# Side-chain swaps in a minibinder against a Panacea domain protein

The target was the antitoxin SocA-like Panacea domain-containing protein from Lactobacillales.

Target sequence: MPKLKQLANYLVYSYENHTAARFGDNELKLQMLLYFAQRECLALVGEPLFEENFEGWEEGPVLPELHFFFEEDYDPFEPLEMKKLTEREQFILDRTVFAYGQYEGWYLSESARRETSWRKSRTGLAPAAAGPNLLELGDIREDAKKVRLYDTVFDVYLDELEEFEGEVLKP

Starting minibinder: HLSDEERKELKRKILKLMEEYQELVIDFARGEDDDDEEYNQRMKEEIKSLENEIYSLLKELNQ

Predicted starting complex, target first:
């Protein structure tokens, strides 16, 4: 089984385990969670979680390899063999679910489309154009540098704290 | 409920804990996959404890 499918299945498993809710047949949310998982791995470890490249689709970053799995009757509830993922890979995926799993796919799509990596992949395309342009790993790495790890975990409370931080920490 | 000074002190405490939290998460994520199970469990518990403490203080700040 390709590594990417194992990572995707683990994300679904992690979501359902932590929320006690069904993930469902939600490719958009899965694709966005995988984008944020890759970015999280770059932020925490400095290396990509997987080697497959995202394409800059209208809805956000998309792994075409995973998209084809959905067209071929992908079953996210098929038993996952946990021994094939390292504890660190599982940790990164669990943290991605913790930070981003509460949001609906459309919200995650909007968030991903604000990032430089996706926006650069759309350069020269009409706003609604489908595009085969890739997100460059280096651009995702730069996006990872802009995000403090606690920003999305504690987001609901950050407005007041950011005002204080801006007043104290700015030169 | 909180005075302006109490709010500032609470914000400083939260920021310090968030920095500790970030360091701990990064240290664990960069650790070896063959670290022993007891160490790994302890580190995950410490991370969770910090998360809970930060959430509690953020909740107090927003009262």
């Amino acid at each position: 089984m390709p590594k990417l499918k194992q990572l995707a299945n683990y994300l679904v498993y992690s979501y359902e385990n932590h929320t006690a809710a069904r993930f469902g047949d939600n490719e958009l949310k899965l694709q966005m969670l995988l984008y944020f998982a890759q970015r999280e791995c770059l932020a925490l470890v400095g290396e990509p979680l997987f080697e497959e490249n995202f394409e800059g689709w209208e809805e956000g970053p998309v792994l075409p390899e995973l998209h084809f799995f959905f067209e071929e009757d992908y079953d996210p509830f098929e038993p996952l063999e946990m021994k094939k993922l390292t504890e660190r890979e599982q940790f990164i995926l669990d943290r991605t679910v913790f930070a981003y799993g509460q949001y609906e796919g459309w919200y995650l799509s909007e968030s991903a489309r604000r990032e430089t990596s996706w926006r650069k992949s759309r350069t020269g395309l009409a706003p609604a154009a489908a595009g085969p342009n890739l997100l460059e790993l280096g651009d995702i790495r730069e996006d990872a540098k802009k995000v403090r790890l606690y920003d999305t975990v504690f987001d609901v409370y950050l407005d007041e704290l950011e005002e204080f931080e801006g007043e104290v920490l700015k030169p | 409920h909180l005075s302006d000074e109490e709010r500032k002190e609470l914000k400083r405490k939260i920021l310090k804990l968030m920095e500790e939290y970030q360091e701990l998460v990064i240290d664990f994520a960069r650790g070896e996959d063959d670290d022993d199970e007891e160490y790994n469990q302890r580190m995950k518990e410490e991370i969770k404890s910090l998360e809970n403490e930060i959430y509690s203080l953020l909740k107090e700040l927003n009262q």

All structures and binding effects described here were predicted by computation rather than measured.

## K to N at position 11, A to Q at position 29

These swaps made predicted binding far weaker than for the starting design, which remained the template (the best design so far). In the binder's first helix, K11 had formed a salt bridge with target E160 and lain against L161 and F164, while A29 fitted against target L44 and F91. The variant could not be placed reliably. Lost charge and crowding were both plausible causes.

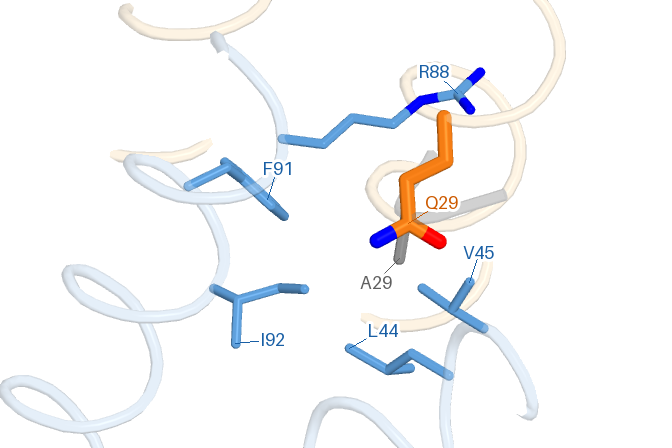
The A to Q swap at position 29 near target L44 and F91, with the old side chain gray, the new one orange and target residues blue. The close-ups each come from a single predicted structure, whose polar contacts are dashed; the description keeps to bonds found in a majority of the models.

## R to K at position 7, K to E at position 11, R to H at position 30

This design was predicted to bind worse and was set aside. Binder R7 and K11 had both paired with target E160, and R30 had hydrogen-bonded to the backbone of target L44. No dependable pose emerged, but a glutamate at 11 might have repelled its former partner.

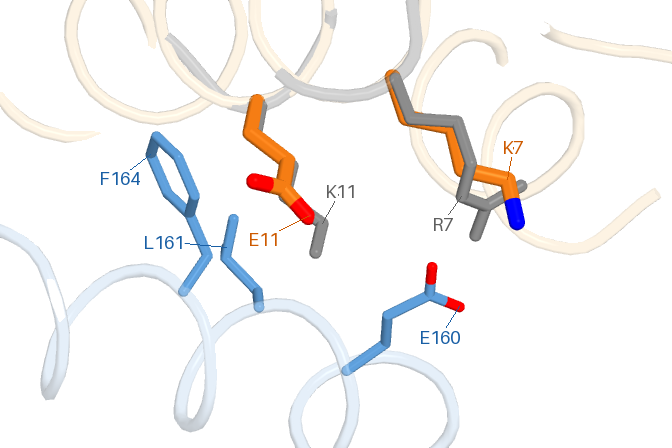
The swaps at positions 7 and 11, laid onto the earlier pose, near target E160, L161 and F164.

## R to K at position 7, I to A at position 26, A to F at position 29

Predicted binding was far weaker, so the template stood. The binder's placement was again uncertain. Alanine would offer target L149 less surface than I26 had, and a phenyl ring may not have fitted where A29 met target L44 and F91.

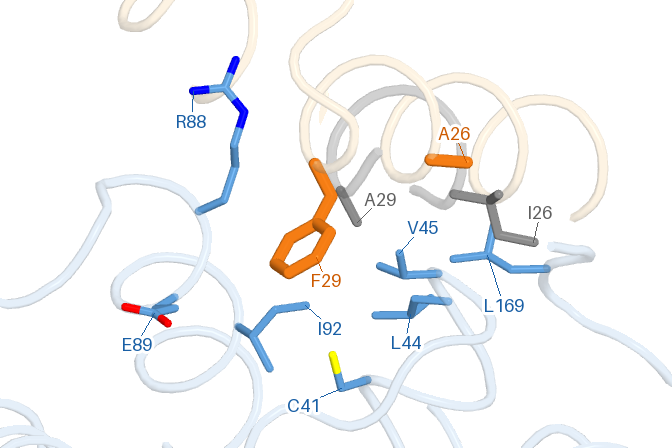
The swaps at positions 26 and 29, with target L44, V45, R88 and I92.

## Y to R at position 55

This single swap was expected to enhance affinity, and the design became the template. In the second helix, Y55 had rested against target F98, F154 and Y157. Arginine retained the F154 contact and a hydrogen bond to the backbone of target V153, while binder Y21 gained target L149 and binder E51 gained V153. The flexible side chain perhaps let its neighbours settle closer.

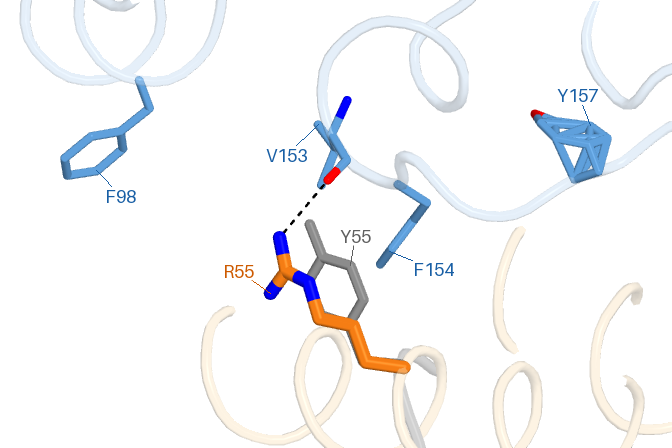
The Y to R swap at position 55 among target F98, V153, F154 and Y157.

## F to L at position 28, D to Q at position 33, R to N at position 55

The design was inferior by the score and was dropped. Leucine kept F28's contact with target F91 but lost R88, and glutamine gave up the hydrogen bond from the binder's loop to target T86. N55, perhaps too short, no longer reached target V153 or F154. The binder also moved, obscuring which loss mattered.

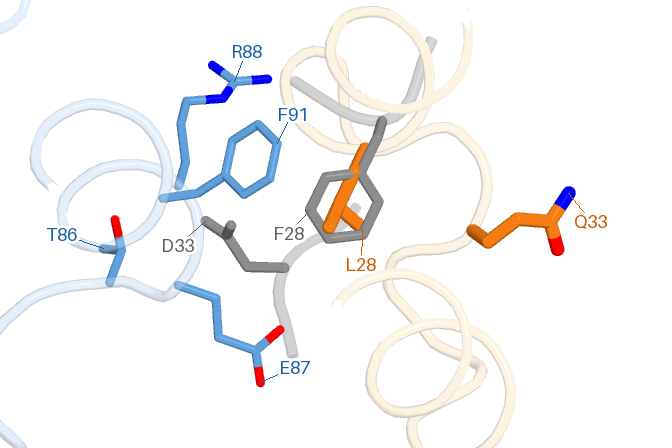
The swaps at positions 28 and 33 beside target T86, E87, R88 and F91.

## K to R at position 11, N to Q at position 40

Although conservative, these swaps were expected to reduce affinity sharply, and neither was kept. Of K11's target partners, E160, L161 and F164, arginine retained only F164. In the second helix, Q40 still touched target E87 but lacked N40's hydrogen bond to R88. Similar chemistry apparently did not ensure a similar fit.

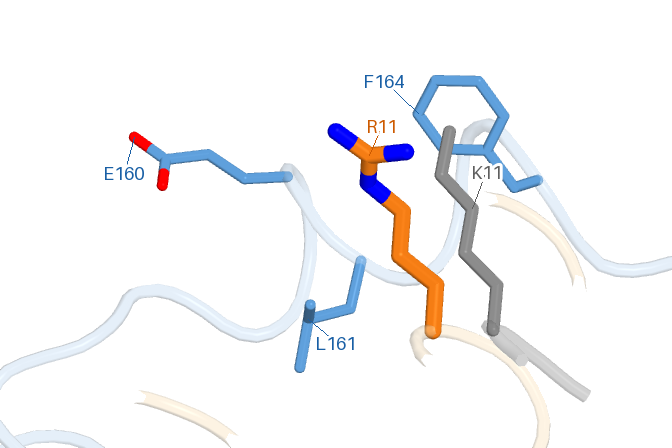
The K to R swap at position 11 near target E160, L161 and F164.

## M to W at position 18, Y to V at position 21

This pair was predicted to bind far worse and was discarded. Binder M18 had nestled among target Y150, F154, L158, L161 and L169; the rigid tryptophan lost L161, L169 and a backbone hydrogen bond to Y150. Binder Y21 had hydrogen-bonded to target R95 and touched L149 and F154, whereas valine, probably too short, made no lasting contact.

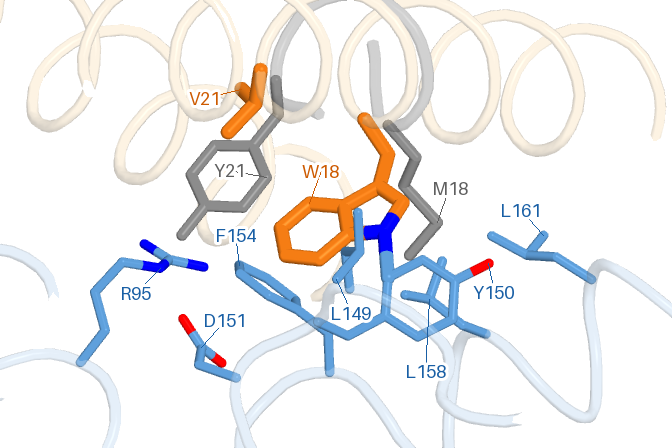
The swaps at positions 18 and 21, with target R95, L149, Y150 and F154.

## M to Y at position 18

Predicted binding was weaker, and methionine stayed. Tyrosine touched target Y150 and F154 but missed the leucines, and the hydrogen bonds made by binder N40 and R55 disappeared. In this pose, a flexible chain seemed to suit the hydrophobic patch better than a ring.

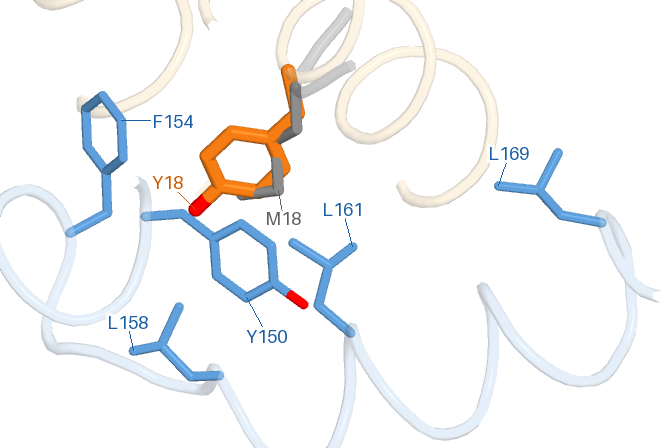
The M to Y swap at position 18 among target Y150, F154, L158, L161 and L169.

## V to I at position 25

The swap left predicted binding about the same and was not adopted. Like valine, isoleucine lay against target L44 and F91, but it exchanged R95 for L149. Binder Y21 lost L149 in turn, so the extra methylene seemed merely to redistribute packing.

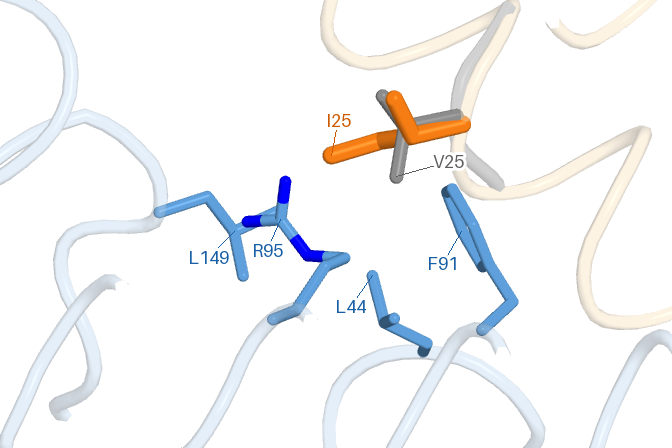
The V to I swap at position 25 near target L44, F91, R95 and L149.

## V to S at position 25, G to A at position 31

The resulting design was superior by the score and became the template. Serine stayed against target F91 and replaced valine's packing on R95 with a hydrogen bond. In the loop, A31 preserved glycine's backbone hydrogen bond to target R88. The binder shifted, releasing contacts with target E160, L161 and F164 and gaining others with L149, Y150 and F154. The new hydrogen bond may have helped, although neither swap was tested alone.

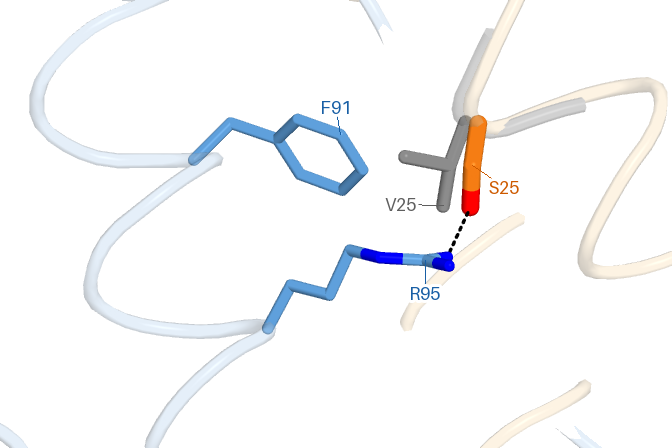
The V to S swap at position 25 beside target F91 and R95, with the old binder laid onto the new pose.

## I to V at position 54, L to M at position 58

Expected affinity hardly changed, and the template was retained. In the second helix, V54 still met target F98, and M58 still met target V153 and F154. Both sites appeared tolerant of modest changes in hydrophobic shape.

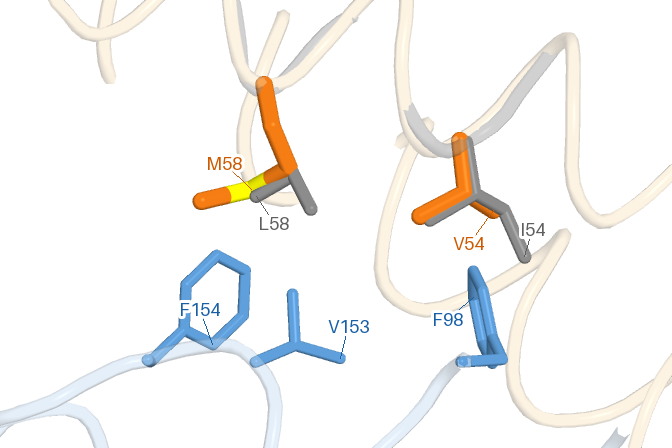
The swaps at positions 54 and 58 near target F98, V153 and F154, with the old binder laid onto the new pose.

## M to L at position 18, N to Y at position 40

This design scored about level with the template and did not replace it. Leucine added target F98 and F154 to methionine's partners, L149, Y150 and V153. Tyrosine kept target E87 but lost the hydrogen bond to R88. Gain and loss may have cancelled.

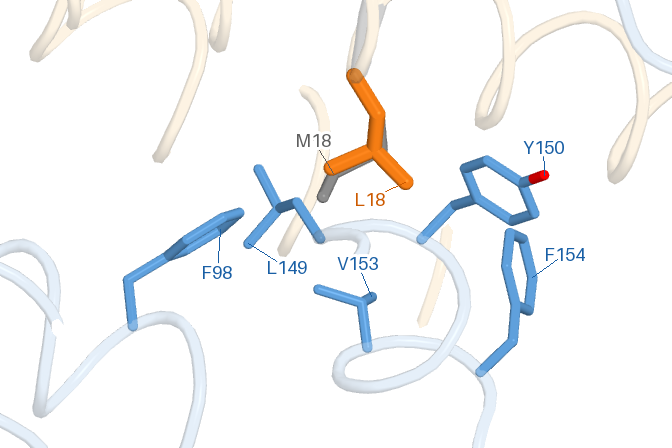
The M to L swap at position 18 among target F98, L149, Y150, V153 and F154, with the old binder laid onto the new pose.

## M to Y at position 18, Q to N at position 22

Predicted binding was stronger, and both swaps entered the template. The binder moved again, with Y18 lying against target F98 and V153 in place of methionine's L149, Y150 and V153. The shorter N22 kept glutamine's hydrogen bond to target R95 and also touched L149, while binder I26 gained target L44. Tyrosine at 18 had earlier been unfavorable, so its value probably depended on the altered pose or on N22.

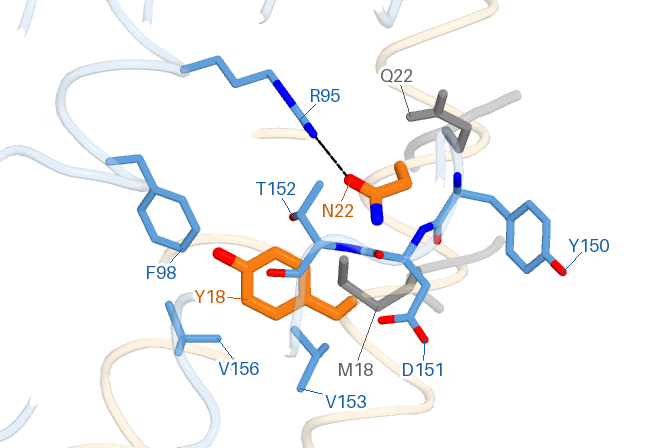
The swaps at positions 18 and 22, with target R95, F98, Y150 and V153.

## L to K at position 15, N to D at position 40, L to T at position 58

Together these swaps were predicted to bind better, giving a new template. Binder L15 had only grazed target V153, whereas lysine lay against Y150, presumably through its hydrocarbon stem. T58 reached target V153, where leucine had lost steady contact, and D40 largely withdrew from target E87, a like charge. The pose shifted too, so no single swap could be credited.

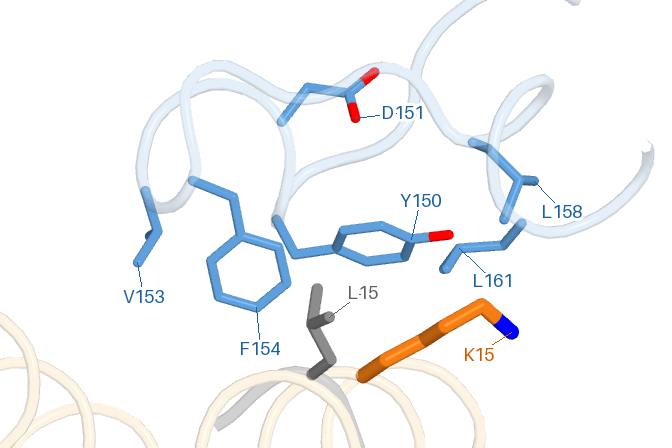
The L to K swap at position 15 near target Y150, D151, V153 and F154.

## E to Q at position 20, E to D at position 32

Predicted binding was essentially unaltered, and the swaps were not kept. Neither binder glutamate had engaged the target consistently. Q20 remained free, and D32, in the loop, only brushed target R88.

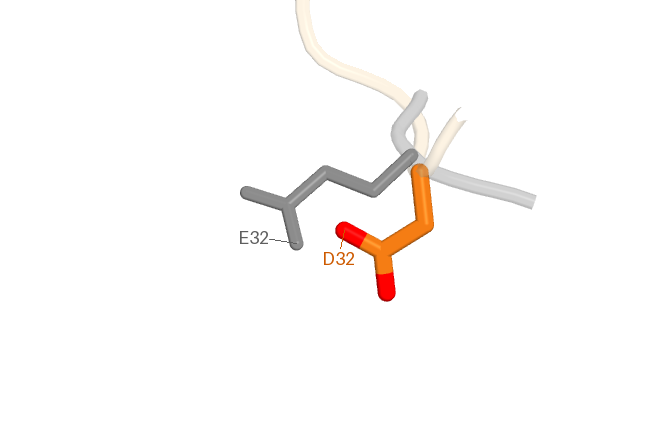
The E to D swap at position 32, with no target residue close enough to draw.

## N to A at position 52

The score was about the same, and asparagine stayed. Neither side chain at this second-helix site held on to the target. A new hydrogen bond from binder R55 to the backbone of target F98 brought no evident benefit.

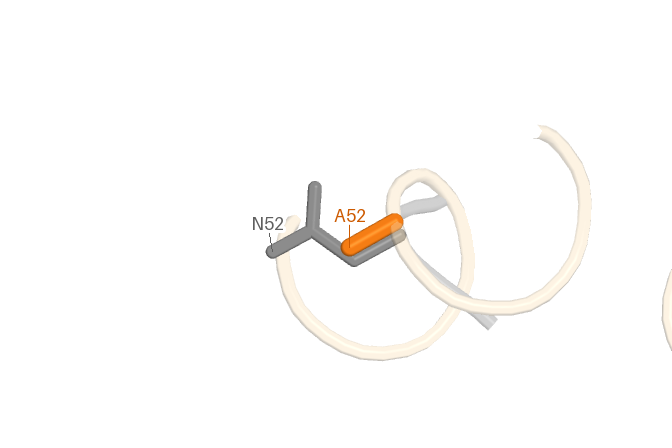
The N to A swap at position 52, with no target residue close enough to draw.

## F to R at position 28, R to M at position 30

These swaps were expected to reduce affinity and were rejected. R28 kept phenylalanine's contact with target F91 and added a salt bridge to E87. However, M30 touched target V45 instead of hydrogen-bonding to the L44 backbone, and the backbone bond to target R88 passed from binder A31 to A29. The salt bridge apparently could not offset losing the ring or R30's bond.

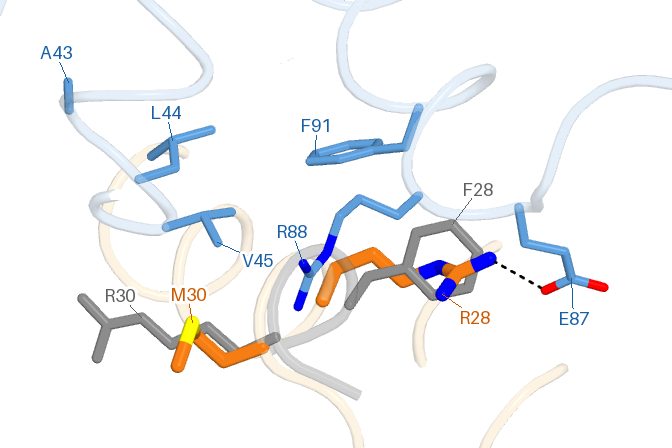
The swaps at positions 28 and 30 near target L44, V45, E87, R88 and F91.

## A to E at position 29, T to Y at position 58

Predicted binding was far weaker, and the template stood. The variant had no trustworthy pose. Glutamate would bring charge and bulk to where A29 met hydrophobic target L44 and F91, while tyrosine might crowd target V153, which T58 had touched.

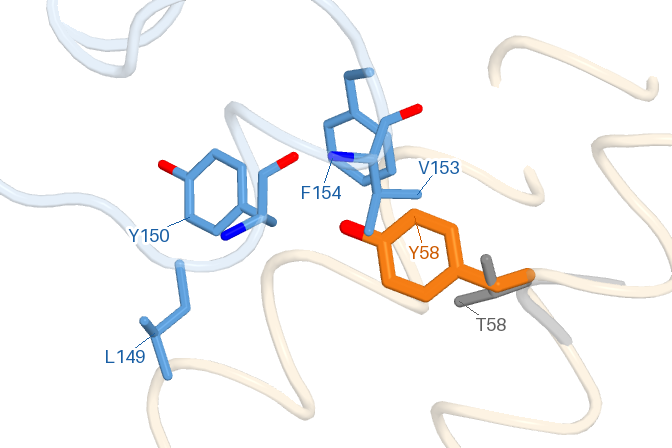
The T to Y swap at position 58, laid onto the earlier pose, near target L149, Y150, V153 and F154.

## The best design and what the target favors

The best design carried K15, Y18, N22, S25, A31, D40, R55 and T58. It was predicted to bind far better than the starting design, with a confidently modelled interface.

Final sequence: HLSDEERKELKRKIKKLYEEYNELSIDFARAEDDDDEEYDQRMKEEIKSLENEIRSLTKELNQ

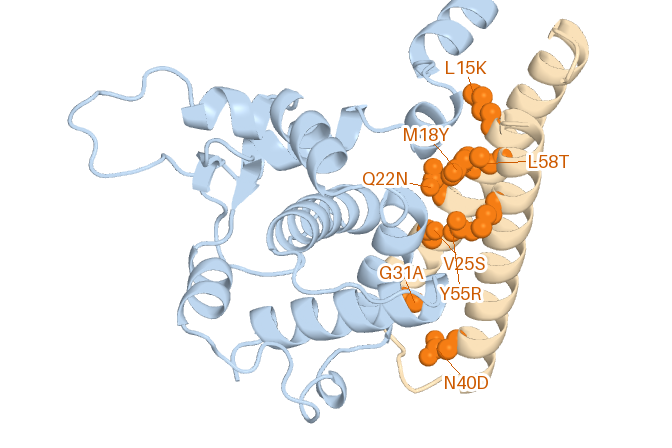
The final complex, with the target pale blue, the binder pale orange and side chains that differ from the start as orange spheres.

The predictions favored a binder covering two largely hydrophobic regions. Against target L44 and F91, they favored small residues at binder positions 25 and 29, flanked by hydrophobic I26, F28 and I47. Against target F98, L149, Y150, V153 and F154, they favored tyrosines at 18 and 21, aliphatic residues at 14, 54 and 61, threonine at 58, and long basic side chains at 11, 15 and 55.

Polar contacts completed the interface. Short hydrogen-bonding side chains at binder positions 22 and 25 met target R95, binder R30 bonded to the target L44 backbone, the binder's backbone at 31 held target R88, and binder K44 paired with target E87.

The predictions argued against enlarging binder A29, shortening Y21, or replacing K11, F28 or R30, although each of these was tested only alongside other swaps. Changes at 20, 32 and 52 offered little, and a ring at 18 was favored only after the pose and neighbouring residues had changed.